How does a small helical protein grip a site made largely of loops? Loops offer exposed backbone groups that need hydrogen bond partners, and here they also carry greasy side chains with lysines close by. A binder has to cover the nonpolar surface without leaving polar groups stranded away from water.

The target is peptidyl-tRNA hydrolase: MEENIKQVIIIRKDLKMPKGKMVAQGSHASLGAILETMRRKELNKNSYELILDIEKHSDLDVWINGIFKKVCLYVNSESELTNIYNKAMEMKLPAYMTVDLGLTVFNGVKQKTAVAIGPAKGDKIDEITGNLKLL

The starting design is a 91-residue minibinder: GEREEWERLAAEVARLYREVARKFPGYPHNPEGKPSEGVTLEELRELGRLFRAMLAEEDEDRRDDLYMQLYSASQEAALRIAEEERRRRAQ

Predicted structure:
Amino acid sequence: MEENIKQVIIIRKDLKMPKGKMVAQGSHASLGAILETMRRKELNKNSYELILDIEKHSDLDVWINGIFKKVCLYVNSESELTNIYNKAMEMKLPAYMTVDLGLTVFNGVKQKTAVAIGPAKGDKIDEITGNLKLL
Amino acid sequence: GEREEWERLAAEVARLYREVARKFPGYPHNPEGKPSEGVTLEELRELGRLFRAMLAEEDEDRRDDLYMQLYSASQEAALRIAEEERRRRAQ
């Protein structure tokens, strides 16, 4: 099957983050979308496991064992980013929103910087993000 | 004293941060921000050095690198402060 399984990463271009920061924020969202689905299992007082339960032939299974496809897109406002995240959640797609504090020791203001959606079938993700431009 | 030196450096660093925000509005900033009380003198000196370097840098890519160094230095200080707080609460 060529189920076009992908993860999309949406960056707020209006924030004009330096390239390195865009990579960091997008990476945070991409990893967060996976990490938040994991189960925590306490081993003892000082250690635990994170367990990723993978259903065979699921979108996650296909993606993690394939070319690991990612597509980077952008939006130009907080409201656009939030709306995209909310739609992904309504469709029950894996999703993660990155919130950044900037220069943390300066009591930074929280900024919504990036969203990852997926891994999931591309046609499902396209219902939310198909009109967005490549970063 | 050391307290007076800290306050002077913290005020200077806050001023530099505002100047960076004004001159380069594309970087994520909180221009009203002040250094947290837990930041050390040495950390304030490094932050000040980086802000000054950023203000003097004409090349955009090098300026971006300097901003990322500021971000890293701020994050390192925040992690140190949080660890010290954790240790204090465990007592």
């Amino acid at each position: 099957m060529e189920e076009n399984i992908k993860q999309v990463i949406i960056i707020r271009k209006d924030l004009k983050m330096p390239k390195g920061k865009m990579v960091a924020q997008g990476s945070h969202a991409s990893l967060g979308a996976i990490l938040e689905t994991m189960r925590r299992k306490e081993l003892n007082k000082n250690s635990y496991e994170l367990i990723l339960d993978i259903e065979k032939h699921s979108d996650l299974d296909v993606w993690i064992n394939g070319i690991f496809k990612k597509v980077c897109l952008y939006v130009n406002s907080e409201s656009e980013l939030t709306n995209i995240y909310n739609k992904a959640m309504e469709m029950k797609l894996p999703a993660y929103m990155t919130v950044d504090l900037g220069l943390t020791v300066f009591n930074g203001v929280k900024q919504k910087t990036a969203v990852a959606i997926g891994p999931a079938k591309g046609d499902k993700i396209d219902e939310i993000t198909g009109n967005l431009k490549l970063l | 004293g050391e307290r007076e030196e800290w306050e002077r450096l913290a005020a200077e660093v806050a001023r530099l941060y505002r100047e960076v925000a004004r001159k380069f509005p594309g970087y994520p900033h909180n221009p009203e921000g002040k250094p947290s009380e837990g930041v050390t003198l040495e950390e304030l000196r490094e932050l000040g050095r980086l802000f000054r370097a950023m203000l003097a840098e004409e090349d955009e890519d090098r300026r971006d690198d300097l901003y990322m160094q500021l971000y890293s230095a701020s994050q390192e200080a925040a992690l140190r402060i949080a660890e010290e707080e954790r240790r204090r609460r465990a007592q």

Every structure and outcome here is computed, so each verdict comes from a prediction and none from an experiment. Each round mutates the best design so far, the incumbent. Mutations are always in the binder, and target residues are identified as such.

Round 1 makes Y17L and G48S. Y17, in the first helix, lies against target L103 and F106, while G48, in the second, has no lasting contact. Predicted binding remains comparable, and the starting design stays. L17 keeps only target F106, and S48 still has no partner, which suggests the tyrosine's reach to L103 is dispensable.

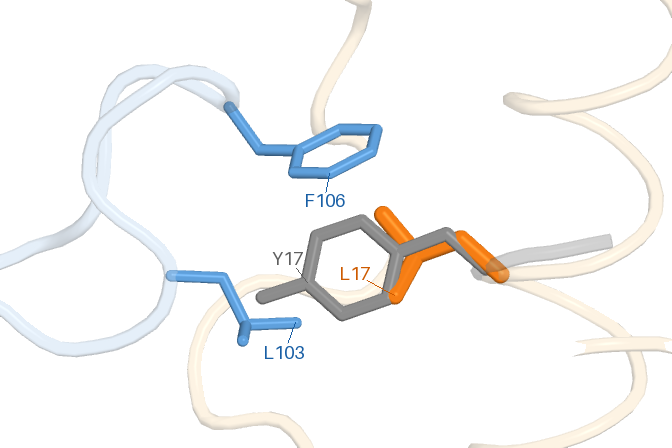
Y17L beside target L103 and F106, with the old side chain in gray, the new one in orange and target residues in blue. Throughout, dashed lines are the polar contacts of just the one model drawn; some don't hold up in repeat predictions, and the text doesn't count them.

Round 2 makes D61E, D64F and Y67H, all in the third helix. D61 grazes target K19, D64 rests on target P18, and Y67 covers both P18 and L103. Set against the incumbent, the variant is predicted to be inferior. It cannot be placed reliably on the target. Disturbing two neighbors of that proline at once may be responsible.

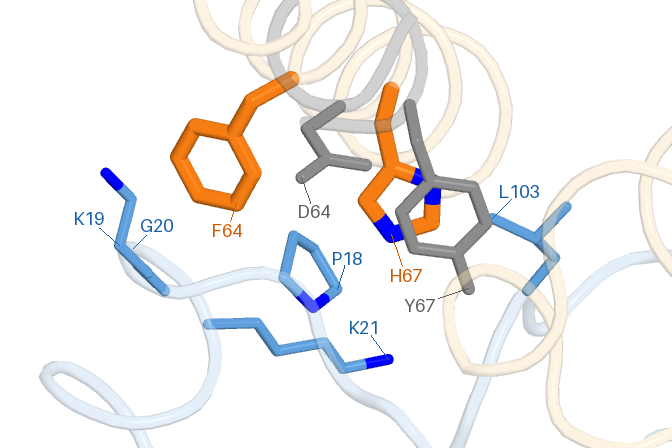
D64F and Y67H with target P18, K19, K21 and L103.

Round 3 combines G26A, G33L and A78V. The loop glycines brush the target, G26 at L15 to M17 and G33 at F106, while A78 in the third helix meets target T104. Modelled binding trails the incumbent's, and no trustworthy complex emerges. Each mutation adds bulk, so crowding is possible, but the culprit is unknown.

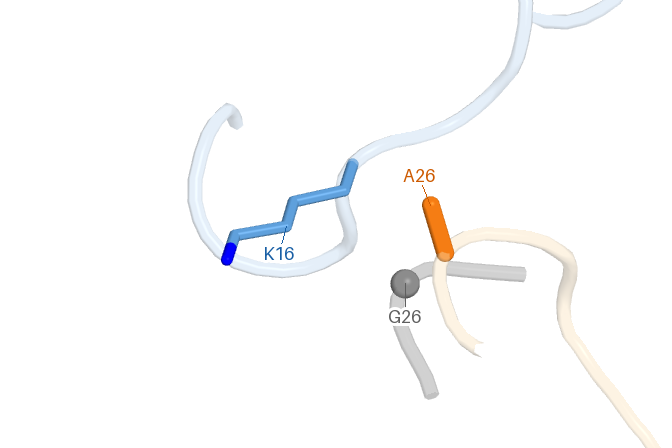
G26A next to target K16.

Round 4 tries P35N and D64E. P35, in the binder's loop, sits against target F106, and D64 against target P18. The prediction is a loss of affinity, with the binding mode left uncertain. Asparagine gives up proline's rigidity and nonpolar ring, a plausible cost beside a phenylalanine, though the longer acid at 64 could also contribute.

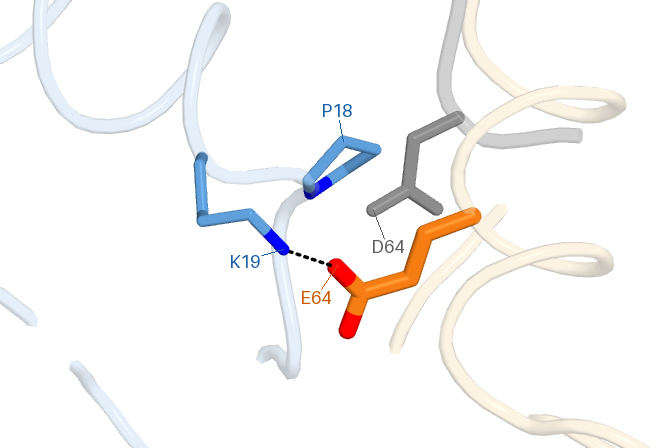
D64E near target P18 and K19.

Round 5 brings Y17N, Y67K and A78V. Between them the tyrosines touch target P18, L103 and F106, and A78 touches target T104. With these mutations, predicted binding weakens. There is no dependable structure to read. Two aromatic rings give way to polar side chains, probably uncovering greasy surface, and A78V again has no separate test.

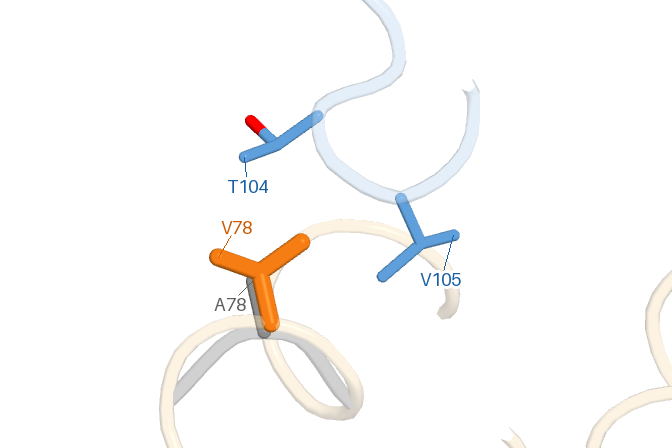
A78V laid onto the earlier design's pose, with target T104 and V105.

Round 6 makes F51D, S74N and I81R. F51, in the second helix, contacts target L103 and F106. In the third, S74 touches target L103 and hydrogen bonds to the backbone of T104 and V105, while I81 skims V105. The modelled hold is looser than the incumbent's, and its geometry unresolved. A charge in place of F51, amid nonpolar groups, is one likely problem.

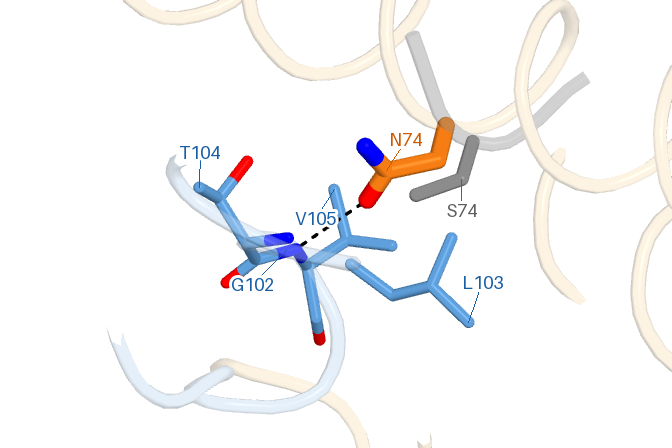
S74N alongside target G102 through V105.

Round 7 tests G33F, D64L and I81D. The old residues lie at target F106, P18 and V105 respectively, with only D64 making real contact. Computed binding deteriorates, and again the binder finds no convincing placement. All three positions have appeared in earlier losses, always with other mutations, so blame cannot be divided.

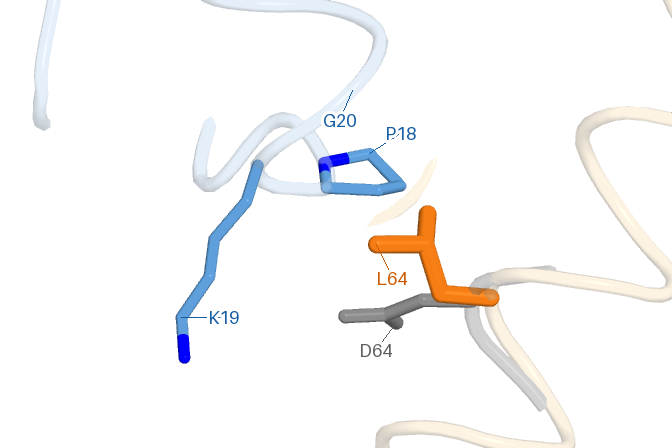
D64L laid onto the earlier design's pose, with target P18, K19 and G20.

Round 8 makes S74A alone, removing the hydroxyl that bonds to the backbone of target T104 and V105. The variant's predicted binding is indistinguishable from the incumbent's, and it is not kept. A74 only grazes target L103 and V105. Binder F51 and Y67 leave target L103, and A78 leaves T104, but binder K34 gains a backbone hydrogen bond to target N107, perhaps compensating.

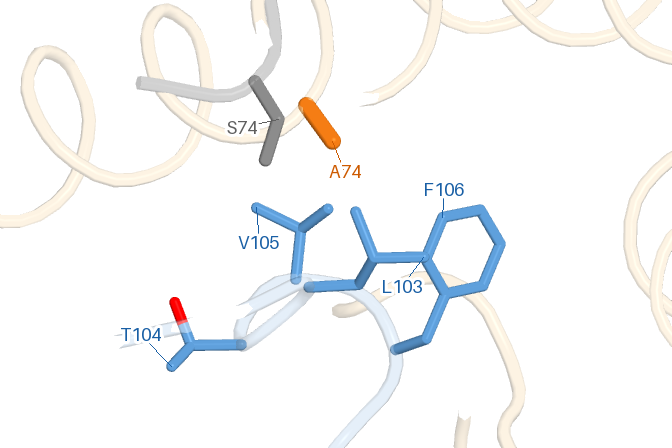
S74A facing target L103 through F106.

Round 9 is N30A. This loop asparagine hydrogen bonds to the backbone of target N107 and leans on G108. Modelled binding resembles that of the incumbent, which stays. A30 makes only glancing contact with target F106 and G108. The lost bond seems to be worth little, possibly because water can take its place.

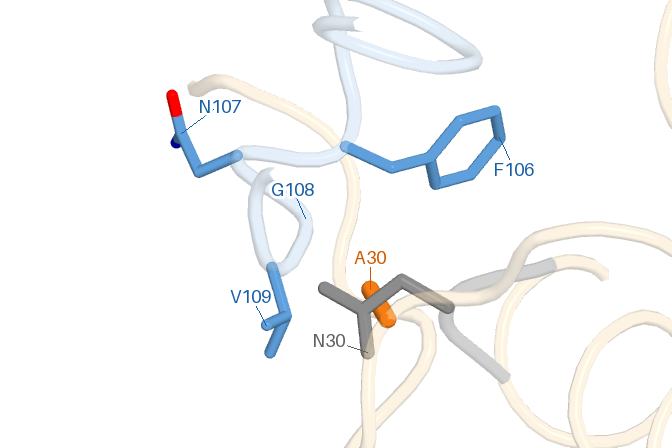
N30A with target F106 through V109.

Round 10 pairs G26I with S74D. G26 hardly reaches target L15 to M17, while S74 bonds to the backbone of target T104 and V105. The prediction is a gain of affinity, and both mutations are carried forward.

I26 now rests on target L15 and K16. D74 keeps the backbone bonds and lies against target L103 and T104. Elsewhere, binder H29 reaches target G102 and Q111, and Y67 hydrogen bonds to target K21, although Y71 slips off target L103. A carboxylate suits backbone NH groups, and isoleucine supplies nonpolar surface that glycine lacks. Either or both could explain the gain.

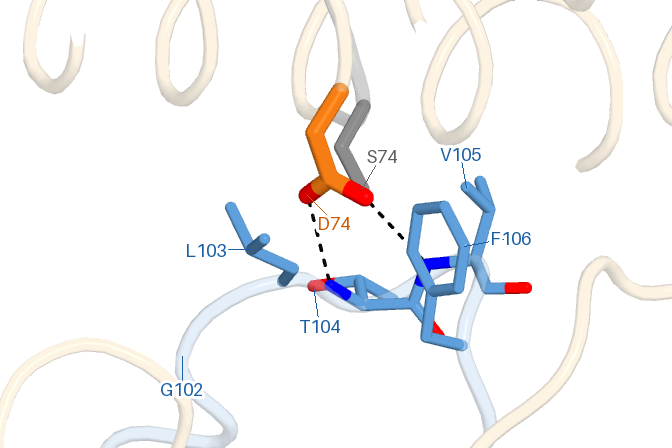
S74D beside target G102 through F106.

Round 11 makes L70I, Y71L and the reversion D74S, all in the third helix. L70 contacts target L103, Y71 lightly touches target K21, Q25, D100, G102 and L103, and D74 holds the backbone of target T104 and V105. With this trio, predicted binding weakens. I70 loses its contact, L71 merely brushes target P18, and S74 bonds only to target V105. Binder loop contacts shift too. A looser fit along this helix is the likely cause.

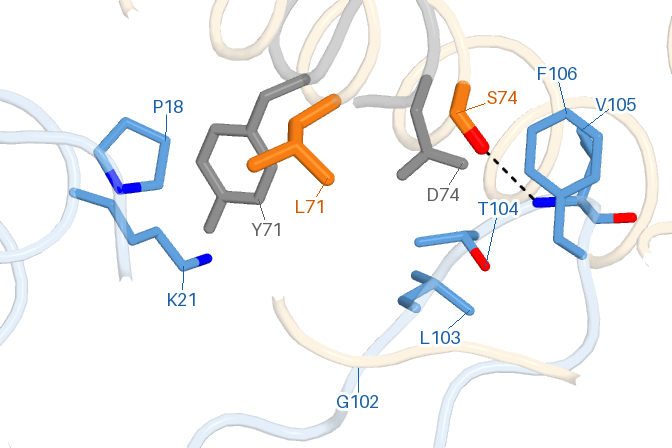
D74S and Y71L with target P18, K21 and G102 through F106.

Round 12 introduces P28L, H29K and L47F. In the loop, P28 has no steady partner, while H29 bonds to the backbone of target G102 and touches Q111. L47, in the second helix, meets target F106. The modelled hold is far firmer, making this the new incumbent.

L28 reaches target L103, and F47 spans target V105 and F106. K29 keeps target Q111 but gives up G102. Binder S36 settles against target V105 and Y71 bonds to target Q25, while Y17 loses target L103 and N30 loses target G108. Fuller burial of the target's greasy loop probably drives the gain, though the three mutations share the credit.

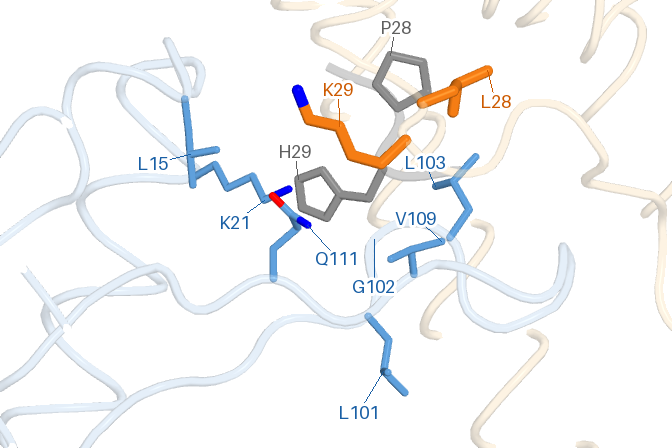
H29K and P28L with target L15, G102, L103 and Q111.

Round 13 makes L28E, changing only the leucine that lies on target L103. Predicted binding deteriorates. E28 still touches that residue and even adds a hydrogen bond to its backbone, and binder Y17 regains contact there. More contacts need not mean a better design: stripping water from a carboxylate beside a leucine probably costs more than the bond repays.

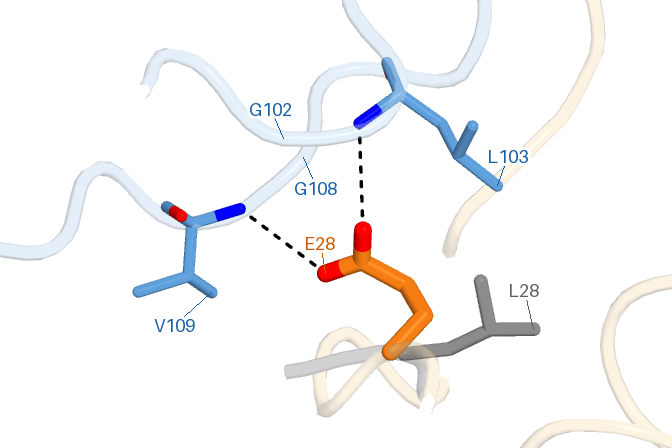
L28E near target G102 and L103.

Round 14 combines I26T, L28Q and D64S, whose original side chains meet target K16, L103 and P18 respectively. Against the incumbent, computed binding is far inferior. T26 keeps its contact, but Q28 and S64 only skim their partners, and binder S36 no longer lies against target V105. Thinner nonpolar coverage is a reasonable explanation, consistent with L28E.

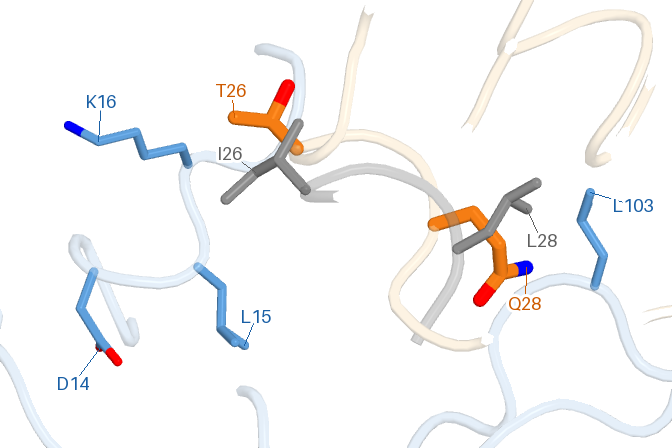
I26T and L28Q with target L15, K16 and L103.

Round 15 is I26W, at the loop position resting on target K16. Modelled binding surpasses the incumbent's, and W26 is carried forward. The partner is still K16, so the contacts alone do not explain the gain. A broad indole may cover more of the lysine's hydrocarbon chain or attract its positive charge.

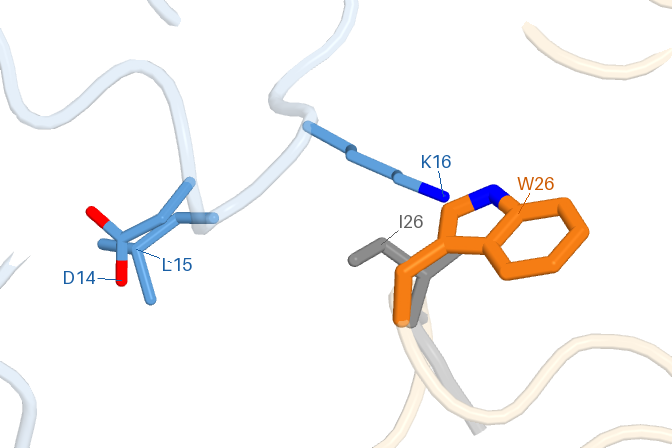
I26W beside target D14, L15 and K16.

Round 16 tries N30H and V39F in the loop. N30 bonds to the backbone of target N107 and touches V109, while V39 contacts target V105. A loss of affinity is predicted. Yet H30 preserves the bond and lies closer against target N107, F39 adds target F106, and binder D74 adds target V105. These contacts do not account for the loss, though the rings might strain the loop.

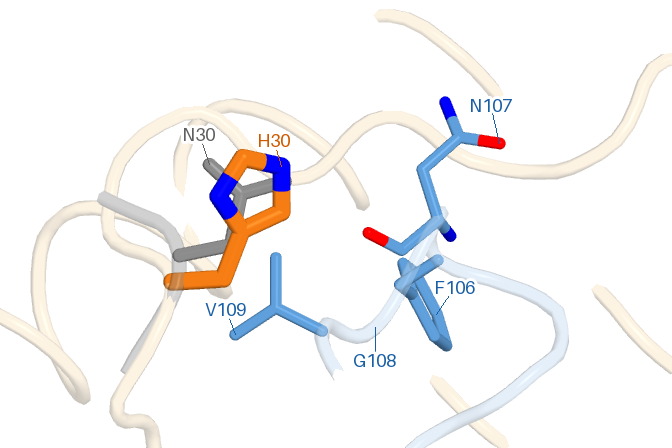
N30H with target F106 through V109.

Round 17 makes Y67R and L70M. Y67 lies on target P18 and hydrogen bonds to K21, and L70 touches target L103. With this pair, predicted binding weakens sharply, and no reliable arrangement remains. Arginine removes the aromatic ring and puts positive charge near a lysine, a plausible penalty, although methionine's part is unknown.

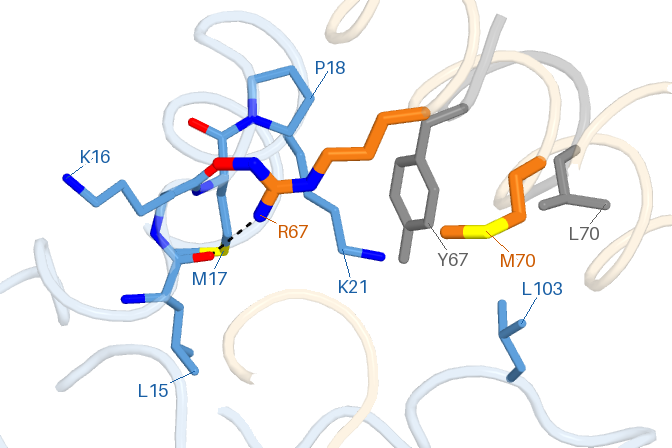
Y67R and L70M with target P18, K21 and L103.

Round 18 pairs K29F with A77I. K29 contacts target Q111, and A77, in the third helix, just reaches target V105. The modelled hold is looser than the incumbent's. F29 adds target L15 and I77 makes fuller contact with target V105, so the contacts leave the decline unexplained. Extra hydrophobic bulk is evidently not enough.

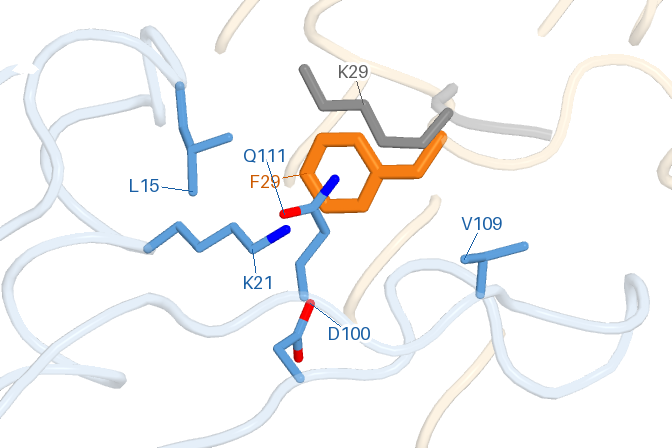
K29F near target L15 and Q111.

Round 19 makes S36K. This loop serine forms a backbone-to-backbone hydrogen bond with target V105. Predicted binding remains comparable, and the incumbent stays. K36 preserves the bond and leans on that valine, while binder M68 loses target G20. A main-chain bond can survive a side-chain swap, which probably explains the tolerance.

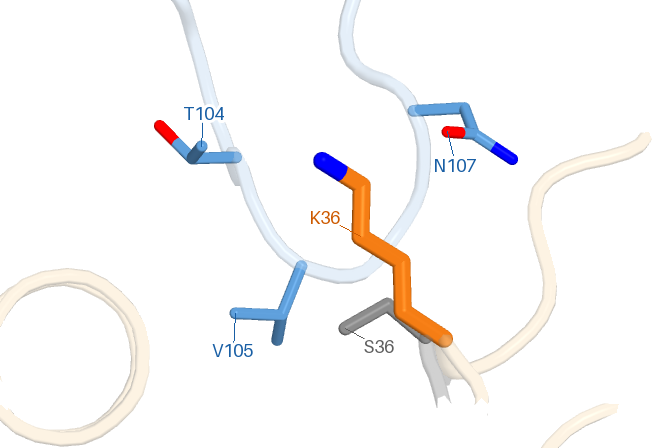
S36K with target T104, V105 and N107.

The best design overall comes from round 15 and carries G26W, P28L, H29K, L47F and S74D relative to the start. Its interface is confidently modelled, and its predicted binding is far better than the starting design's.

Its sequence is: GEREEWERLAAEVARLYREVARKFPWYLKNPEGKPSEGVTLEELREFGRLFRAMLAEEDEDRRDDLYMQLYSADQEAALRIAEEERRRRAQ

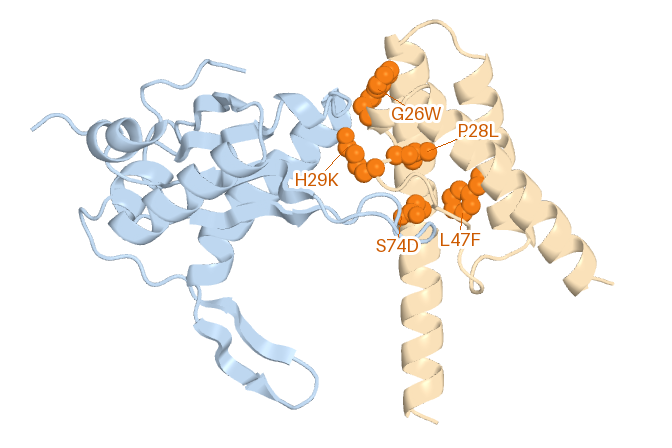
The final complex, with the target in pale blue, the binder in pale orange and side chains that differ from the start as orange spheres.

The predictions favor, above all, nonpolar cover for target L103, V105 and F106. Binder L28 and L70 serve the first, V39 and F47 the second, and V13, Y17, P35, F47 and F51 surround the third. Single mutations give the clearest advice: leucine over glutamate at binder position 28, and tryptophan over isoleucine at 26, against target K16.

Around that patch, the favored design uses binder D74 to bond to the backbone of target T104 and V105, and the main chain of binder 36 to pair with V105. Binder Y67 and Y71 offer rings with hydroxyls, the first reaching target P18 and K21, the second target K21, Q25 and D100. Binder D64 beside target P18 and A78 beside target T104 are worth keeping too, though they, like the two tyrosines, were only replaced in combinations.

Binder positions 17, 30 and 36 appear to tolerate leucine, alanine and lysine respectively. The predictions discourage polar or charged replacements for the residues covering the greasy patch, positive charge near target K21, and bulk added merely to make more contacts.